User: What is the target, and where does the binder sit?

Expert: It is a periplasmic mercury ion-binding protein from Psychromonas, or possibly one domain of it. A nanobody is modelled against several of its strands, with nearby loops and helical residues. Every outcome and structure here reflects how a prediction model sees the interface, and none is a laboratory measurement.

User: The target sequence is MKKIFIILSLLMMANISLAAEQTVSLNVPTMTCPVCPFTVEKALKGVDGVISADVSFVGKMAKVTFDDQKITAAALTAATKNAGYPSTLKN

The starting nanobody is QVQLVESGGGLVQAGGSLRLSCAASGLTGSFDSAGWFRQAPGKEREFVAAINWEGDTHYADSVKGRFTISRDNSKNTQYLQMNSLKPEDTAVYYCAADKRVTSGSGRFETYWGQGTQVTVSS

Computed backbone of the complex, before any changes:
């Protein structure tokens, strides 16, 4: 009975889906205007599977959290490129 | 009231060096990203250098290899080391910084300094 309880507790902990959410950073050097970050943010947040996108004009960077069961980081760089702001993945 | 104050500008001969400093006050904690812009007479303000919250740096092509941006979070200060200066580097240099207003909102507030003159004589 004690061993069955321990096994059930371990199975409950092992069923936690820990890898569904990832955070990556994109370098976006072409953000040269004050309104550029809004366009980049919209492009990133428009991708189904993006949870959040923080875009810094001064830093030339976007920090993106996404569901890695739905999309990959390539979808993020494609989205910014299609919006006119090519980006590169940084880890 | 957040304030950015530049210092270290001045007159220098071509080939010389200057170190610009930008100290922030009136803010609890550090800025998320820091950078430098410059404006020469009759020109638009242009990007020079940036350092973001992950420590990555970016430089305009015209200064790459000659300028180095850094920051000291313990002093809430950023620096621009300018080496091998050329007459075309003559400009008013502005420090800039941004800070996230709300996490996950995609919003940053940008702050600007008053500018410091850098003059490079030939």
């Amino acid at each position: 009975m004690k061993k069955i309880f321990i096994i059930l507790s371990l199975l409950m902990m092992a069923n936690i889906s820990l890898a569904a959410e990832q955070t990556v950073s994109l370098n976006v050097p072409t953000m040269t205007c004050p309104v550029c970050p809004f366009t980049v943010e919209k492009a990133l947040k428009g991708v189904d599977g993006v949870i959040s996108a923080d875009v810094s004009f001064v830093g030339k960077m976007a920090k993106v959290t996404f569901d890695d069961q739905k999309i990959t980081a390539a979808a993020l760089t494609a989205a910014t490129k299609n919006a006119g702001y090519p980006s590169t993945l940084k880890n | 009231q957040v304030q950015l104050v530049e210092s270290g500008g001045g007159l220098v001969q071509a080939g010389g060096s200057l170190r610009l400093s930008c100290a922030a006050s009136g803010l609890t904690g550090s800025f998320d990203s820091a950078g430098w812009f410059r404006q020469a007479p009759g020109k638009e303000r242009e990007f020079v250098a940036a350092i973001n919250w992950e420590g990555d740096t970016h430089y305009a092509d015209s200064v790459k290899g000659r300028f180095t941006i850094s920051r000291d979070n313990s002093k809430n200060t950023q620096y621009l080391q300018m080496n091998s200066l050329k007459p075309e580097d003559t400009a008013v240099y502005y420090c800039a910084a941004d800070k996230r207003v709300t996490s996950g909102s995609g919003r940053f507030e940008t702050y600007w300094g008053q500018g410091t003159q850098v003059t490079v004589s030939s």

I number each chain sequentially, without an antibody scheme. Each step mutates the incumbent, the best design so far. What does S33->R in CDR1 do?

Expert: Predicted binding is weaker. Binder S33 hydrogen-bonds to target S56 and rests against target V58, whereas the arginine variant cannot be placed reliably. A long, charged side chain probably has no room here.

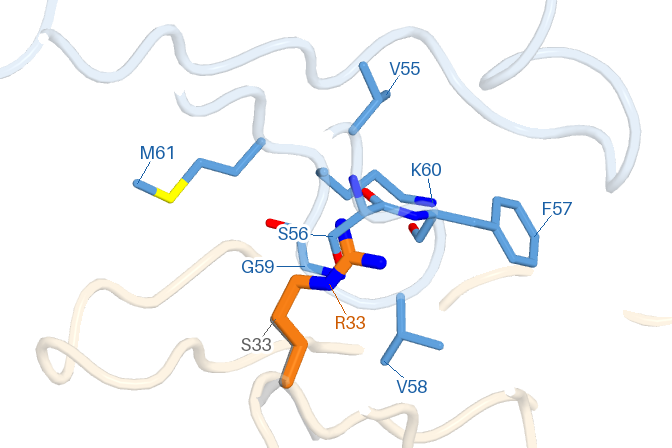
S33->R laid onto the earlier pose near target S56, V58 and G59, with the old side chain gray, the new one orange and target residues blue. In every panel, a dashed line is a polar contact in that particular model; the discussion ignores those that don't recur across predictions.

User: And A34->I, next door?

Expert: The rank is essentially unchanged, so the incumbent stays. Either side chain only grazes target V58, and binder G106 loses a backbone hydrogen bond to target D54. The extra bulk seems to find nothing useful to touch.

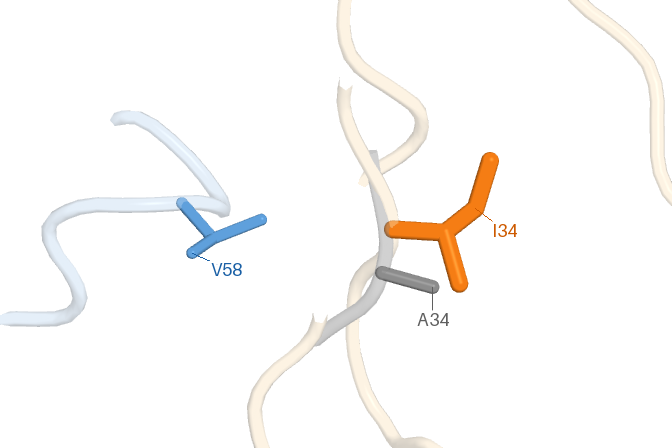
A34->I beside target V58.

User: What about H58->A in CDR2?

Expert: It ranks lower. The histidine lies against target N27 and K60, and with alanine the model finds no dependable arrangement. Removing the ring presumably removes support at this edge.

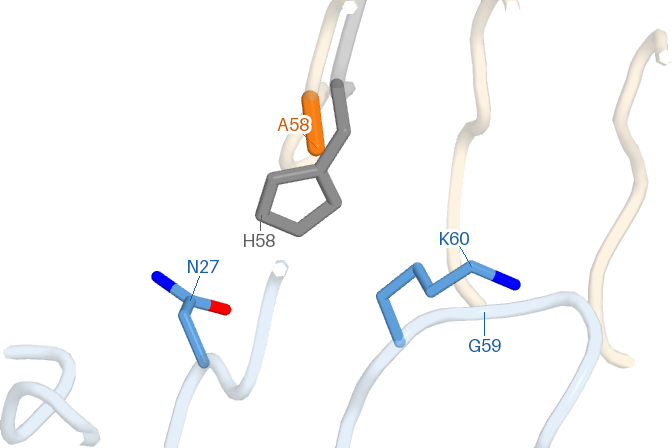
H58->A near target N27, G59 and K60.

User: How does R100->V in CDR3 fare?

Expert: It is a better predicted binder and becomes the incumbent. Arginine's salt bridge to target D54 gives way to a faint touch from valine. Elsewhere, binder E54 settles against target S25, binder D56 hydrogen-bonds to target N27, and binder A96 meets target V58. A shorter residue may let the whole binder seat better, outweighing the lost charge pair.

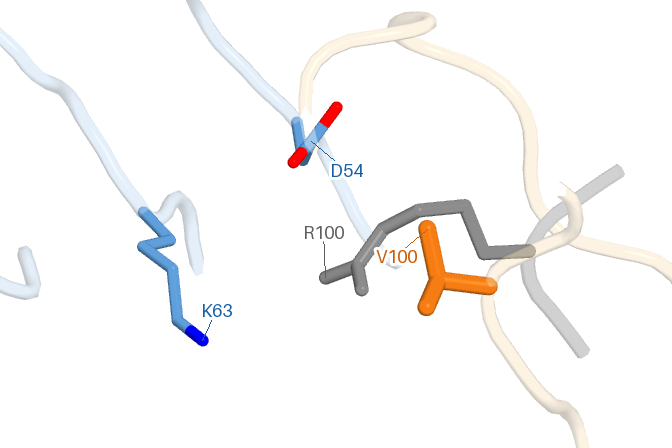
R100->V near target D54 and K63.

User: What happens with E54->D in the binder's CDR2?

Expert: Predicted binding weakens. The glutamate hydrogen-bonds to target S25 and lies along target M61 and K90, while the aspartate variant has no trustworthy placement. The charge is the same, so the missing methylene, and the reach it gives, is the likely cause.

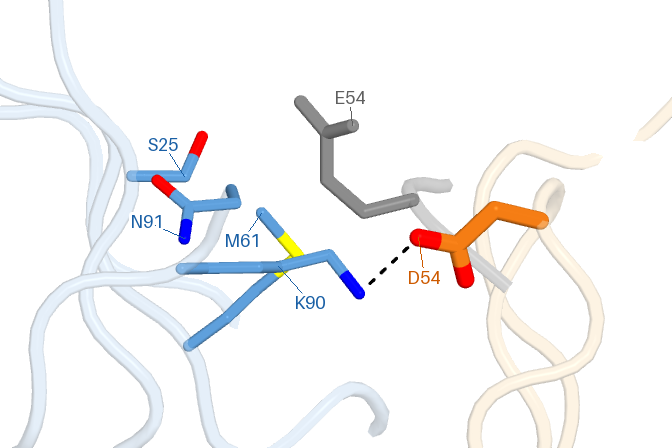
Binder E54->D near target S25, M61 and K90.

User: And R107->I in CDR3?

Expert: This ranks higher and is carried forward. Arginine hardly reaches target D54, but isoleucine nestles against P37, F38 and E41 on a target helix. Binder G106 and F108 also gain backbone-to-backbone hydrogen bonds with target V55, and binder D98 closes against target S56. A nonpolar side chain suits the proline and phenylalanine, and may hold the loop against the strand.

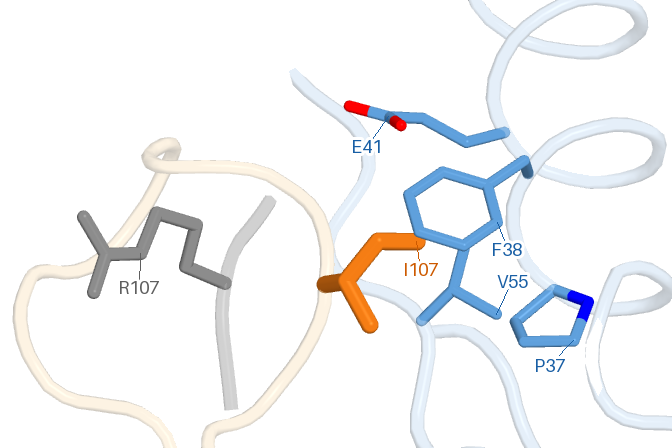
R107->I with target P37, F38, E41 and V55.

User: What does F108->V, one position along, do?

Expert: It makes a far poorer predicted binder. Phenylalanine covers target D54, V55 and S56 and shares a backbone hydrogen bond with that V55; valine touches only the aspartate. Binder G106 also loses its bond to target V55, and binder I107 leaves target P37 and E41. Valine, short and branched close to the backbone, may disturb the loop's fit.

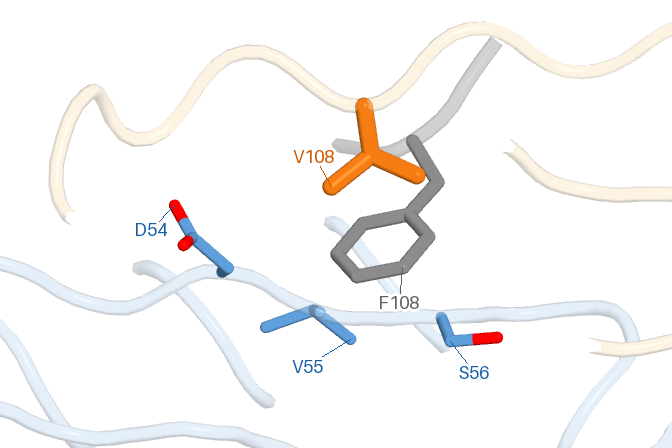
F108->V against target D54, V55 and S56.

User: What if position 100 changes again, with V100->Q?

Expert: Predicted binding is much stronger, making this the incumbent. Where valine only brushes target D54, glutamine rests against it and hydrogen-bonds to both it and target K63. A neutral amide can donate to the acid and accept from the lysine, whereas the original arginine's charge would suit only the acid.

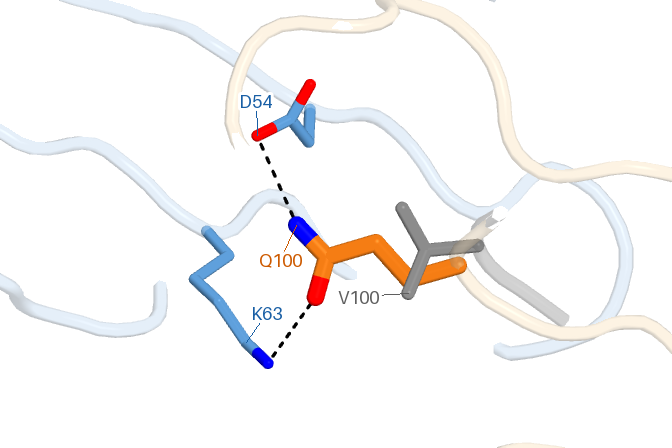
V100->Q with target D54 and K63.

User: How about D56->E in the binder's CDR2?

Expert: It ranks far lower. Glutamate keeps the hydrogen bond to target N27 and the salt bridge to target K90, but no longer fits snugly against either. Binder N52 loses hydrogen bonds to target N27 and the G59 backbone, and binder W53 loses one to target S25. The added length probably nudges CDR2 out of position.

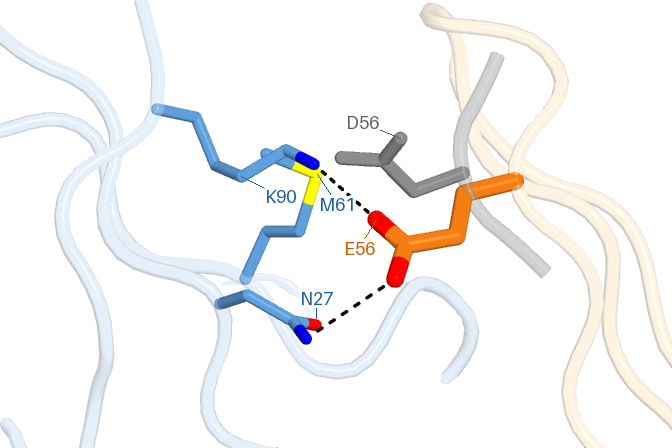
Binder D56->E near target N27, M61 and K90.

User: And G106->Y in CDR3?

Expert: The variant is a much poorer predicted binder. Glycine's backbone hydrogen-bonds to target D54 and V55, while tyrosine makes no lasting contact. Binder S105 also loses its bond to target D54, and binder D98 loosens from target S56 and F57. The loop may need glycine's small size or backbone freedom.

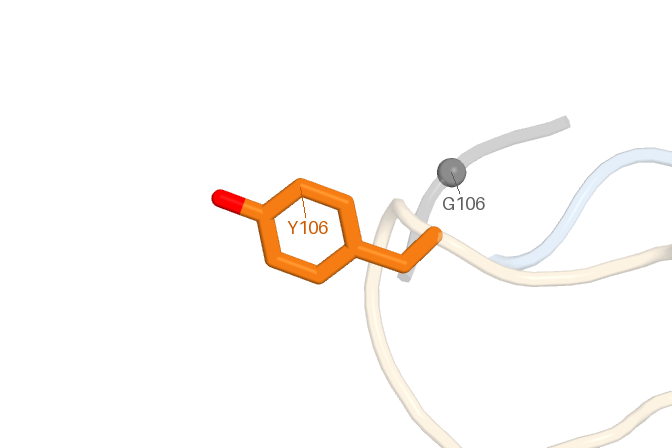
G106->Y, with the old binder laid onto the new pose and no target residue close enough to draw.

User: What comes of D98->G, earlier in that loop?

Expert: Predicted binding falls sharply. The aspartate hydrogen-bonds to target S56 and to the backbone of target F57 and V58, and without it the model cannot settle on a pose. Its carboxylate probably anchors this target loop, a job glycine has no side chain for.

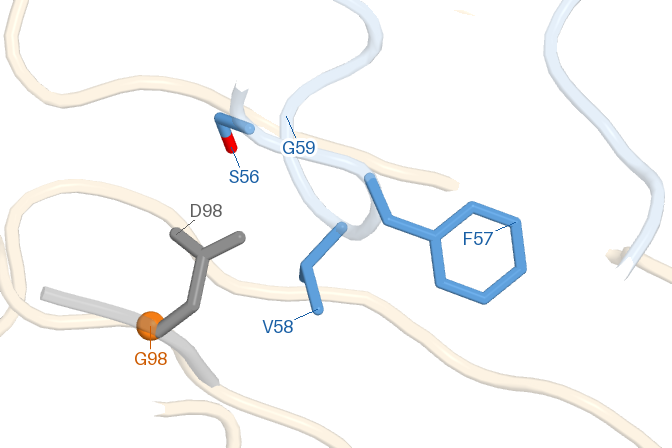
D98->G laid onto the earlier pose, near target S56, F57 and V58.

User: Back in CDR1, how does S33->T do?

Expert: It ranks much lower. Threonine keeps the hydrogen bond to target S56, but trades contact with target V58 for contact and a backbone hydrogen bond with target G59. Binder N52 loses its own bond to that glycine, binder F47 leaves target T32, and binder H58 leaves target P29. Together with the arginine result, this suggests a space too tight for even an extra methyl.

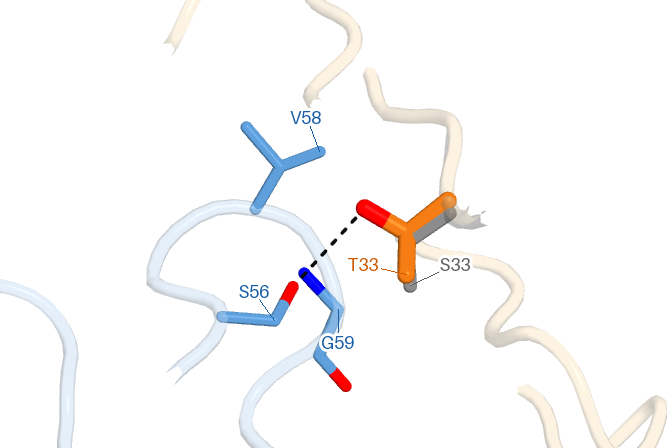
S33->T with target S56, V58 and G59.

User: And H58->F in CDR2?

Expert: That is a poorer predicted binder. Phenylalanine still touches target N27, P29 and K60, but cannot make histidine's hydrogen bond to the asparagine. Binder N52 loses its bond to target N27 too, and binder W53 and E54 lose theirs to target S25. Since alanine also ranks lower, the position seems to want both a ring and polarity.

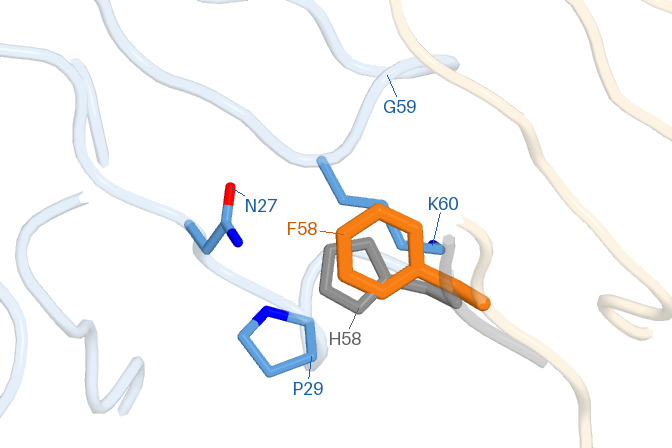
H58->F near target N27, P29 and K60.

User: What about F108->L in CDR3?

Expert: Predicted binding stays about level, and the incumbent stands. Leucine keeps the contact with target D54 and the backbone bond to target V55, though it covers less of the strand. Binder T110 gains contact with target V58, while binder D98 loses its close fit to target S56 and its bonds to the target backbone. Leucine branches farther out than valine, which may preserve the loop's shape, but the contacts don't explain why those losses cost so little.

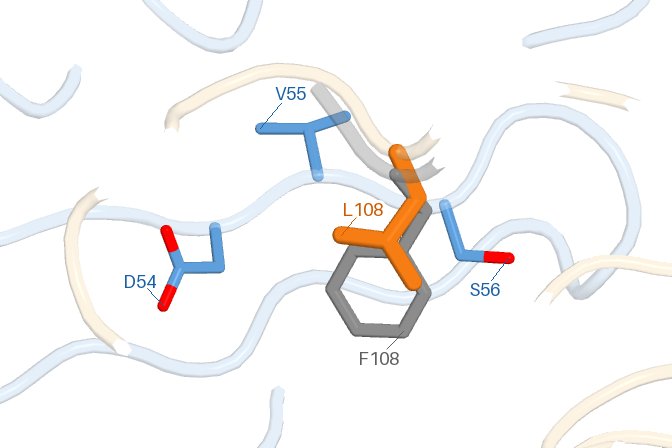
F108->L against target D54, V55 and S56.

User: How does Q100->N compare?

Expert: It ranks about the same and is not adopted. Asparagine still touches and hydrogen-bonds to target D54 but misses target K63, and binder D98 loses its bond to the target F57 backbone. So an amide engaging the aspartate seems to matter more than reaching the lysine.

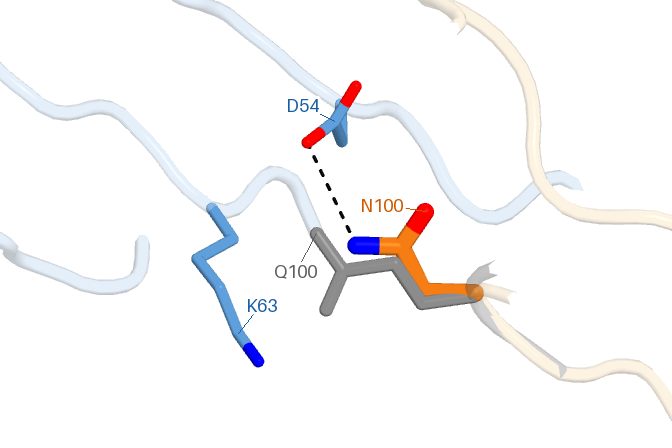
Q100->N near target D54 and K63.

User: And S103->M, also in CDR3?

Expert: There is no real change in predicted binding, so serine stays. It only skims target S52 and D54, and methionine does likewise while also brushing target T65. The position probably lies too far out on the rim to matter much.

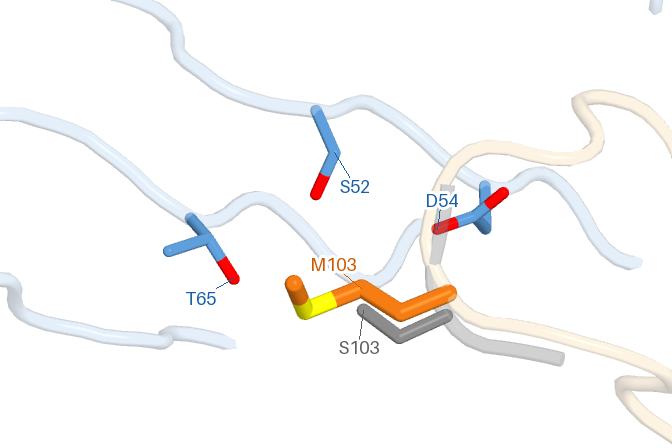
S103->M near target S52, D54 and T65.

User: Which design ranks highest overall?

Expert: The one carrying R100->Q/R107->I. It is a far better predicted binder than the start, with a confidently modelled interface.

Its sequence is QVQLVESGGGLVQAGGSLRLSCAASGLTGSFDSAGWFRQAPGKEREFVAAINWEGDTHYADSVKGRFTISRDNSKNTQYLQMNSLKPEDTAVYYCAADKQVTSGSGIFETYWGQGTQVTVSS

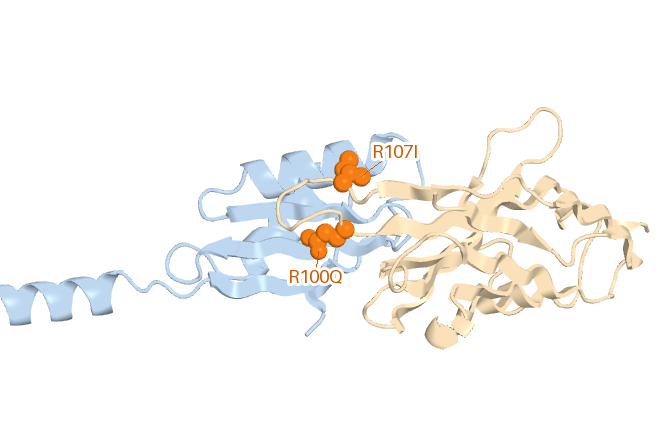
The whole final complex, with the target pale blue, the binder pale orange and the side chains that differ from the start as orange spheres.

User: So what does this target want from a binder?

Expert: The predictions favor a close fit along target D54 to G59. In the binder's CDR3, that means aspartate at 98 for target S56 and the backbone beyond it, a neutral amide at 100 for target D54, and glycine at 106 bonding to the strand. Isoleucine at 107 suits target P37 and F38, and 108 takes phenylalanine or leucine. Binder framework residues F37 and W112 rest against target F57, though no step tests them.

The binder's other loops favor exact sizes: serine at 33 for target S56, glutamate at 54 for target S25, aspartate at 56 for target N27 and K90, and histidine at 58 for target N27. The predictions argue against arginine at binder positions 100 and 107, added bulk at 33 or 106, valine at 108, stripping the polar groups from 58 or 98, and changing the length of either CDR2 acid. Larger side chains at binder positions 34 and 103 bring no predicted gain.